# Reshaping a minibinder against a secreted Actinomycetes protein

The surface covered by this binder was a mostly helical patch on a secreted protein from an Actinomycetes bacterium. It mixed small and hydrophobic side chains with a few charged ones and included the last residue of the chain shown. The binder was a 68-residue miniprotein of helices and strands.

Target sequence: MNRRITSTLIVSALIASTTLAGCSSKADPSAMRSECSKIADILGVVLEDLTTINDGLGQLDVSQFTERRNNLQDQQTKLSALDITDGILANDVKNMSGALQVVIDDLGRIAKDGPDAISSTASDIDKLTATAERVTGSCL

Starting binder: DEEDEEFEKLRKKIKKYYERLIEEELSDEEIEELEELLKKGSDYYGPFASRLHFTRNKNGRIIWRFRR

Predicted structure:
């Protein structure tokens, strides 16, 4: 078998360019509806946990952070299990999942190393909130 | 189709209000209008729109939540 045969895969631009015409603003409404309904369930929990965490940061009270971290981890698992077909929504969810993981890690760091890790957590929550705003917008 | 055109007009309105909302540019009356538009769109968006709520926190900043 010659290695030159594998290079024929490179010239398939003809097919890719014709499929770009399928880029319609008319996404499959029932798939988007189902995906966005599941996202609303996840965000409902995440946004309430972030409220509790922000209150705790403001009062220097970390007593609920382990429980909130466990809930956020559950939502991260659900978020990772979503099968999102729309490319824009999929990218926005990927960005939110990354920002959510940073907050989860911050809470773990507070549990391990104490409240000195608090200073970056508020900023990371702001970043997560911004990604959640974008995900919410992509469902509209 | 006439229903598709009406939905797209509603969707454009909702997206424009939402973009202004995240820029902190909506009045309380305009937030209520956005919530009414979302209710009108619930046949198209399903539960996502009907659960979406907007409030102000203690600092006066607009936040959103999903009704349980």
């Amino acid at each position: 078998m010659n290695r030159r045969i594998t290079s024929t895969l490179i010239v398939s631009a003809l097919i890719a360019s014709t499929t770009l015409a399928g880029c319609s603003s008319k996404a499959d409404p029932s798939a988007m509806r189902s995906e966005c309904s599941k996202i609303a369930d996840i965000l409902g929990v995440v946004l309430e946990d972030l409220t509790t965490i922000n209150d705790g940061l403001g009062q220097l009270d970390v007593s609920q952070f382990t429980e909130r971290r466990n809930n956020l981890q559950d939502q991260q698992t659900k978020l990772s299990a979503l099968d999102i077909t729309d490319g824009i929504l999929a990218n926005d969810v990927k960005n939110m999942s990354g920002a959510l993981q940073v907050v989860i890690d911050d809470l773990g760091r507070i549990a391990k190393d104490g409240p000195d890790a608090i200073s970056s957590t508020a900023s990371d929550i702001d970043k997560l909130t911004a990604t959640a705003e974008r995900v919410t917008g992509s469902c509209l | 189709d006439e229903e598709d055109e009406e939905f797209e007009k509603l969707r454009k309105k909702i997206k424009k209000y939402y973009e202004r909302l995240i820029e902190e540019e909506l009045s309380d009356e305009e937030i209520e209008e956005l919530e009414e538009l979302l209710k009108k769109g619930s046949d198209y968006y399903g539960p996502f729109a009907s659960r979406l709520h907007f409030t102000r926190n203690k600092n006066g900043r607009i936040i959103w939540r999903f009704r349980r």

Every structure here was predicted, and every outcome was computed from those structures rather than measured. Each round applied one or more changes to the parent sequence, meaning the best design so far, and was judged against it.

Round 1. Y18F and E19R in the binder's first helix, together with P47D in its third, were predicted to improve binding. F18 gave up the tyrosine's hydrogen bond to the backbone of target E133 but still lay against T136, G137 and L140. Binder D47 formed a hydrogen bond with target S37, which the proline had only grazed, while position 19 had no lasting contact in either form. The new polar bond may have helped, though no change was tested alone. All three entered the parent sequence.

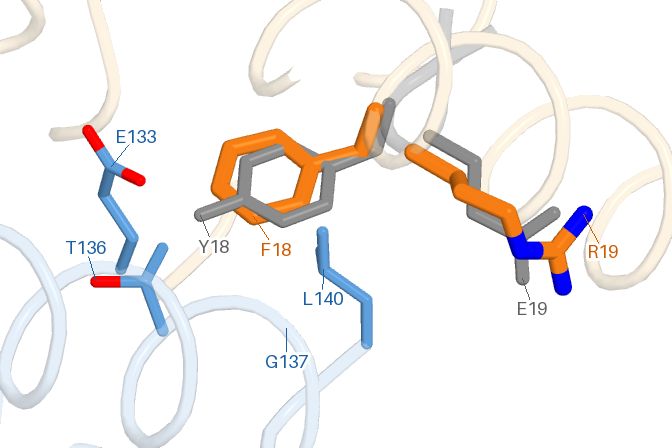
Y18F and E19R near target E133, T136, G137 and L140, with old side chains in gray, new ones in orange and target residues in blue. Dashes in these pictures mark polar contacts in a single prediction; only those that persist from model to model count as bonds in the text.

Round 2. With Y44P, F48Y and F66Y, the modelled interface deteriorated sharply. The binder shifted, and its proline in the second helix lost the backbone hydrogen bond to target R33. Binder Y48 no longer reached target T136, which instead accepted or donated a hydrogen bond with Y66. The binder's Y45 also came off target L140, and its R51 stopped packing against A40 and D41. One new polar contact apparently could not offset those losses, and the variant was dropped.

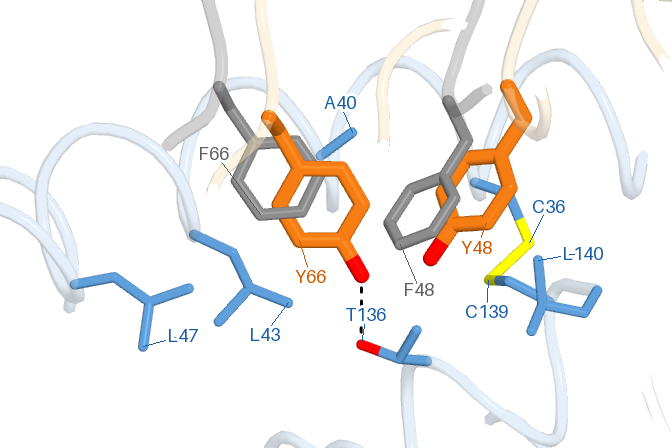
F48Y and F66Y among target C36, A40, L43, L47, T136, C139 and L140.

Round 3. W64M, a lone change in the binder's second strand, outperformed the parent sequence in silico. Tryptophan had spanned target L47, T129, A132 and E133 and hydrogen-bonded to T136. Methionine settled on a smaller patch of A132, E133 and T136, and the binder's K15 and R65 lost some contacts too. The contacts alone do not explain the gain, but a flexible, nonpolar side chain may fit this helical face more easily than a rigid double ring. M64 was carried forward.

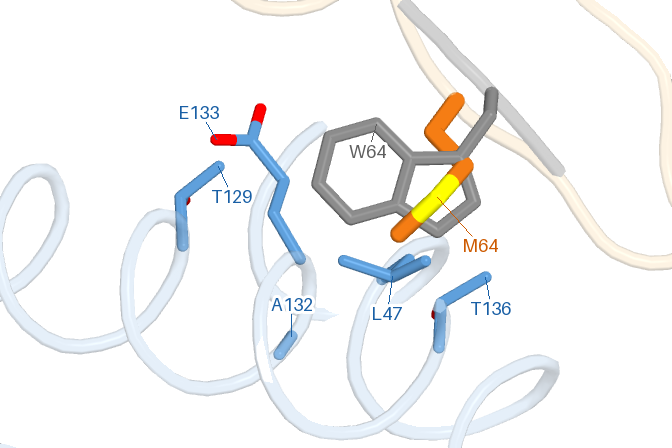
W64M beside target L47, T129, A132, E133 and T136.

Round 4. F18S was predicted to bind much worse. The binder's phenylalanine had covered target E133, T136, G137 and L140, whereas serine only brushed L140. Glycine has no side chain, so G137 leaves room for a ring to lie close to the helix, and serine was probably too small and polar to fill it. A few new contacts elsewhere did not compensate, and F18 stayed.

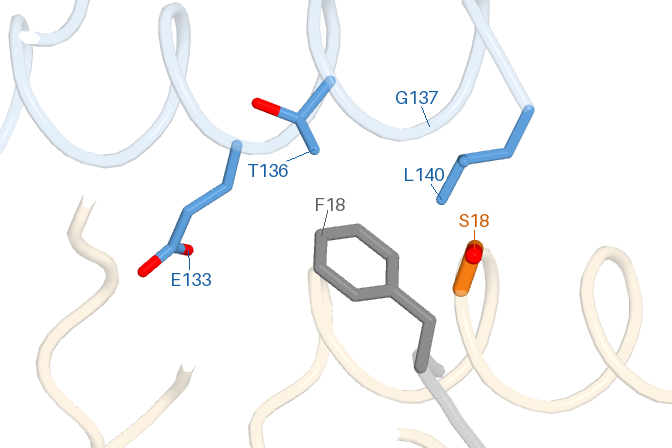
F18S opposite target E133, T136, G137 and L140.

Round 5. The combination of I14L, K15N and Y44S was far inferior by the score. Binder I14 had rested on target L140, but leucine, the same size with a different branch point, made no consistent contact. Position 15 in the same helix was marginal before and after, and binder S44 lost the backbone hydrogen bond to target R33. Either lost contact could have mattered, and none of the changes was kept.

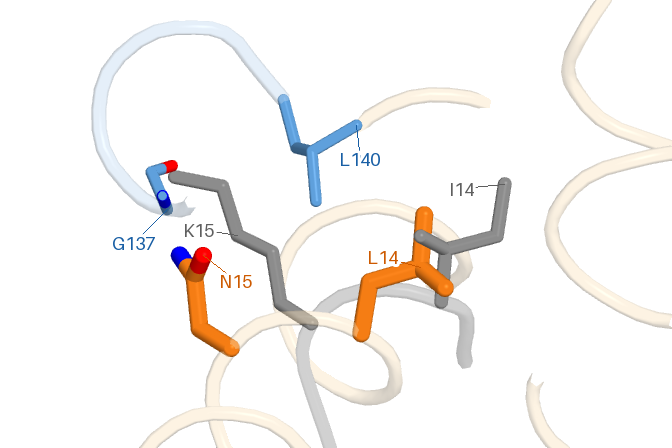
K15N and I14L near target G137 and L140.

Round 6. L38M, D47Y and L52N together underperformed badly in silico. The binder could no longer be placed reliably, so only its old contacts offered clues. L38 in the second helix had skimmed target L140, D47 had bonded to S37, and L52 in the first strand had leaned on T136. Swapping a short acid for a bulky ring, or a nonpolar side chain for an amide, could each have been disruptive. The parent sequence stood.

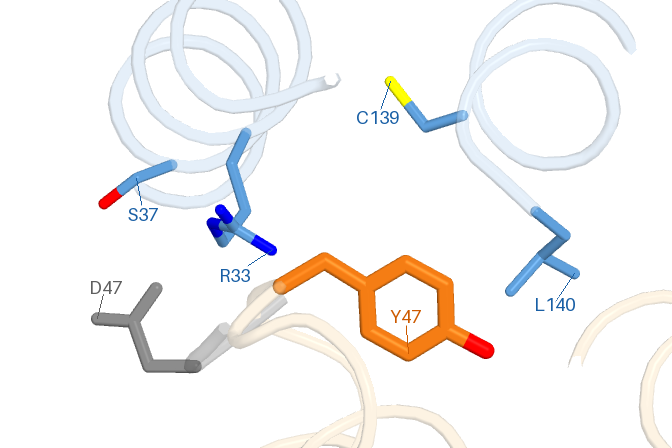
D47Y, with the variant overlaid on the earlier design's pose, near target R33, S37, C139 and L140.

Round 7. R11E, Y45I and R51M were predicted to impair binding severely, and the variant was set aside. No dependable pose emerged. In the parent sequence, binder R11 had hydrogen-bonded to the backbone of target L140 and Y45 had packed against that leucine, while binder R51 formed a salt bridge with target D41. Glutamate cannot act as a donor the way arginine does, and methionine cannot pair with an acid, but the blame could not be divided.

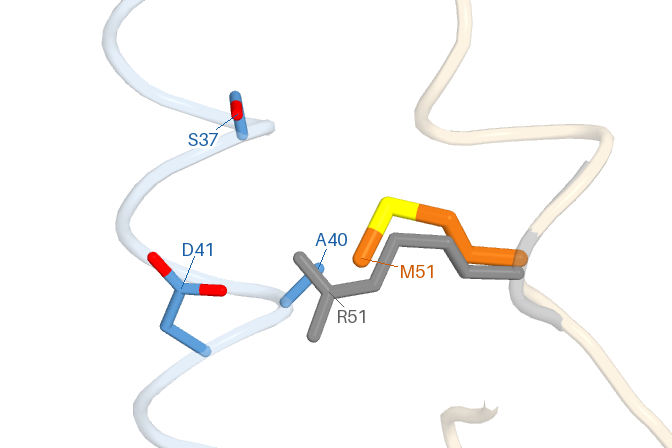
R51M, superimposed on the earlier design's pose, beside target S37, A40 and D41.

Round 8. L52S alone made the modelled interface deteriorate drastically. The binder's leucine had made a modest-looking contact with target T136, yet with serine there the complex had no trustworthy arrangement. Leucine may both cover the threonine's methyl group and support the binder's own core, roles that a small polar residue would fill poorly. This suggests that L52N could have been enough to spoil round 6. L52 was retained.

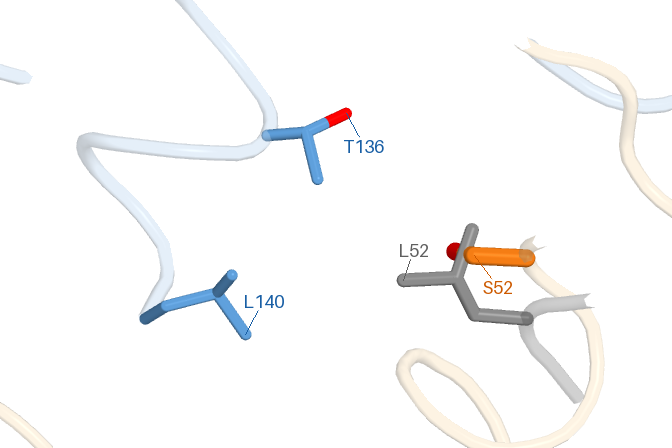
L52S next to target T136 and L140.

Round 9. A variant carrying Y44E, L52I and M64Q fell far below the parent sequence by the score. Binder I52 still touched target T136. Q64 hydrogen-bonded to that threonine and reached target L47, but left A132 and E133. Binder E44 lost the backbone bond to target R33, and the bond from binder D47 to target S37 also disappeared. As in round 2, a new hydrogen bond to T136 did not rescue a design with losses elsewhere, and it was discarded.

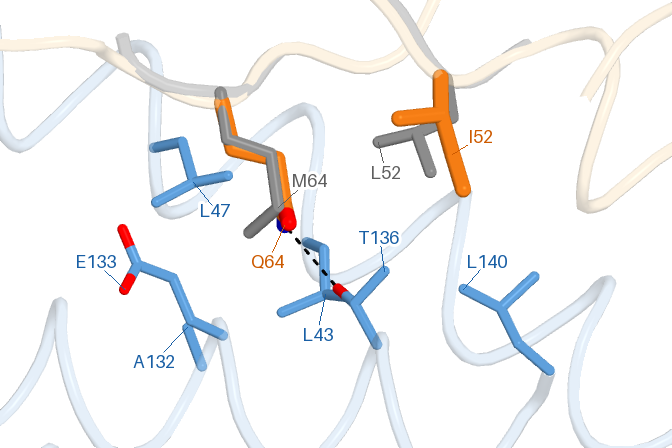
M64Q and L52I among target L43, L47, A132, E133, T136 and L140.

Round 10. R11L, R51L and F66W gave a design predicted to bind far worse, so it went no further. Its position on the target was uncertain. The two leucines could not reproduce the arginines' hydrogen bond to target L140 and salt bridge to D41. Binder F66, in the second strand, had sat on the hydrophobic patch of target A40, L43 and L47, where tryptophan may have been too large, although that change was not isolated.

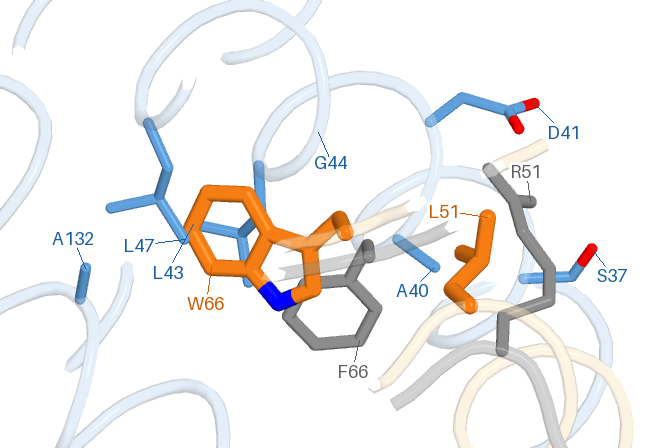
F66W and R51L, overlaid on the earlier design's pose, near target S37, A40, D41, L43, G44 and L47.

Round 11. I14A, F18R and R51S were predicted to impair binding heavily and were not adopted. Again no convincing complex formed. Alanine shortened a binder side chain that had reached target L140, arginine put a charge where a ring had covered T136 and G137, and serine removed the partner of D41. Round 4 makes the loss of F18 a plausible cause, though all three could have contributed.

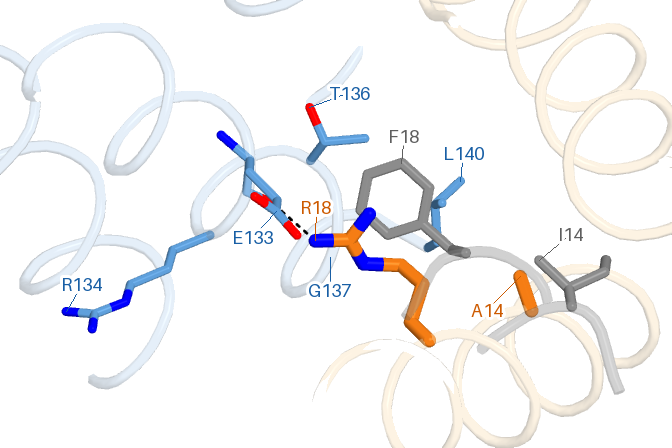
F18R and I14A facing target E133, R134, T136, G137 and L140.

Round 12. With I22V, E23R and Y44W, the modelled interface improved. In the binder's first helix, V22 rested on target E133 as isoleucine had, and position 23 remained without a stable contact. Binder W44 kept the backbone hydrogen bond to target R33 that proline, serine and glutamate had each lost in earlier variants, so an aromatic side chain may help hold this backbone in place. The essentially unchanged contacts do not account for the gain. All three changes joined the parent sequence.

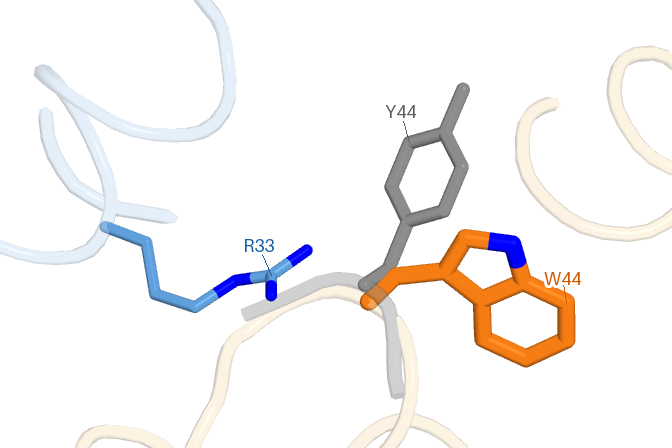
Y44W beside target R33.

Round 13. R11S, L38Q and M64A underperformed by a wide margin in silico, leaving the parent sequence as it was. The models offered no secure placement. Binder M64 had by now been covering target L47 as well as A132, E133 and T136, a stretch that alanine is probably too short to span. Serine also removed the long reach of binder R11 toward target L140, and glutamine put a polar group at the edge of that same leucine.

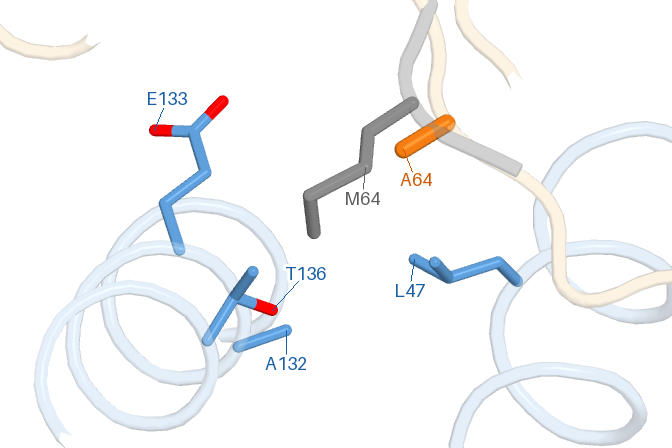
M64A, superimposed on the earlier design's pose, near target L47, A132, E133 and T136.

Round 14. R11K left predicted binding about the same. The binder's lysine still packed against target L140 but lacked the hydrogen bond to its backbone, so that bond seems dispensable when a long, positive side chain remains. Glutamate, leucine and serine here had each appeared in much poorer designs, though always alongside other changes. With nothing gained, R11 stayed.

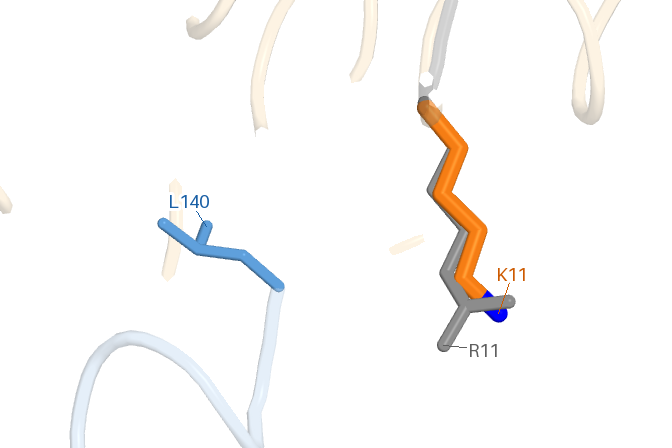
R11K beside target L140, with the old binder overlaid on the new pose.

Round 15. E6K, K40E and S42I were neither clearly superior nor inferior by the score. Binder positions 6 and 40, in the first and second helices, had no persistent target contact with either charge, which probably explains their tolerance. Binder I42 just reached target R33, and binder D43 gained a backbone hydrogen bond to it, without evident benefit. The changes were not carried forward.

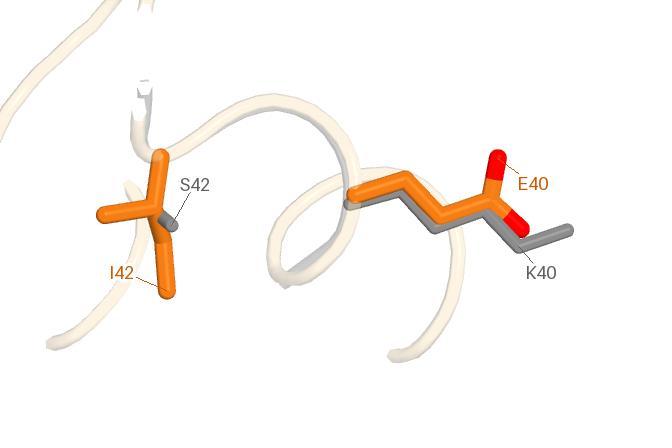
S42I and K40E on the binder, with no target residue close enough to be drawn.

Round 16. I14V, V22G and L38I yielded a design predicted to bind considerably worse. Binder V14 still contacted target L140, and I38 packed against it more fully than leucine had. G22, however, all but lost the contact with target E133. Glycine also tends to destabilize helices, which makes it a reasonable suspect, although the other two changes cannot be cleared. The variant was rejected.

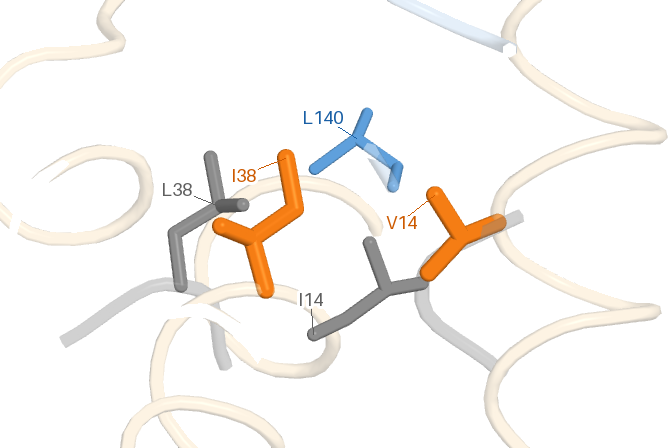
I14V and L38I around target L140.

The best design overall came from round 12 and carried Y18F, E19R, I22V, E23R, Y44W, P47D and W64M. It was predicted to bind far better than the starting binder, with a confidently modelled interface.

Final binder: DEEDEEFEKLRKKIKKYFRRLVREELSDEEIEELEELLKKGSDWYGDFASRLHFTRNKNGRIIMRFRR

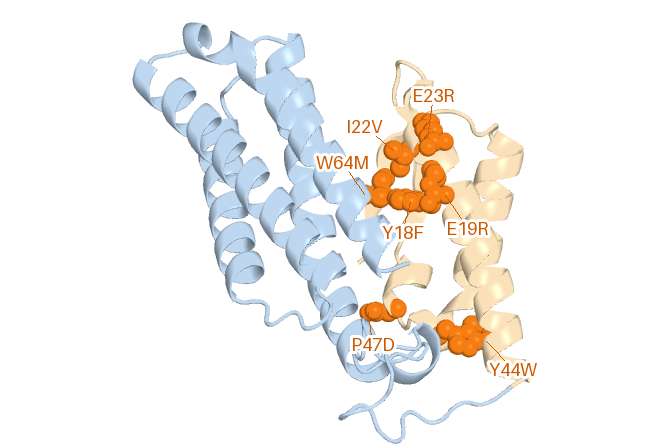
The whole final complex, with the target in pale blue, the binder in pale orange and side chains that differ from the start as orange spheres.

For this target, the predictions favor nonpolar cover over T136, G137 and L140. The firmest evidence, from single changes, supports phenylalanine at binder position 18 and leucine at 52 over serine, and methionine at 64 over tryptophan. In the final model, binder I14, K15 and Y45 also surrounded target L140, along with position 11, where arginine and lysine served about equally. Binder F48 covered target C36, A40, T136, C139 and L140, while F66 lay on target A40, L43 and L47.

Evidence for the polar contacts came from grouped changes and is less certain. The predictions favor binder R51 opposite target D41, binder D47 opposite target S37, and an aromatic residue at binder position 44, whose backbone meets target R33. They argue against small or polar replacements at binder positions 18, 52 and 64, and more tentatively against glycine at 22 or trading nonpolar packing for a hydrogen bond to target T136.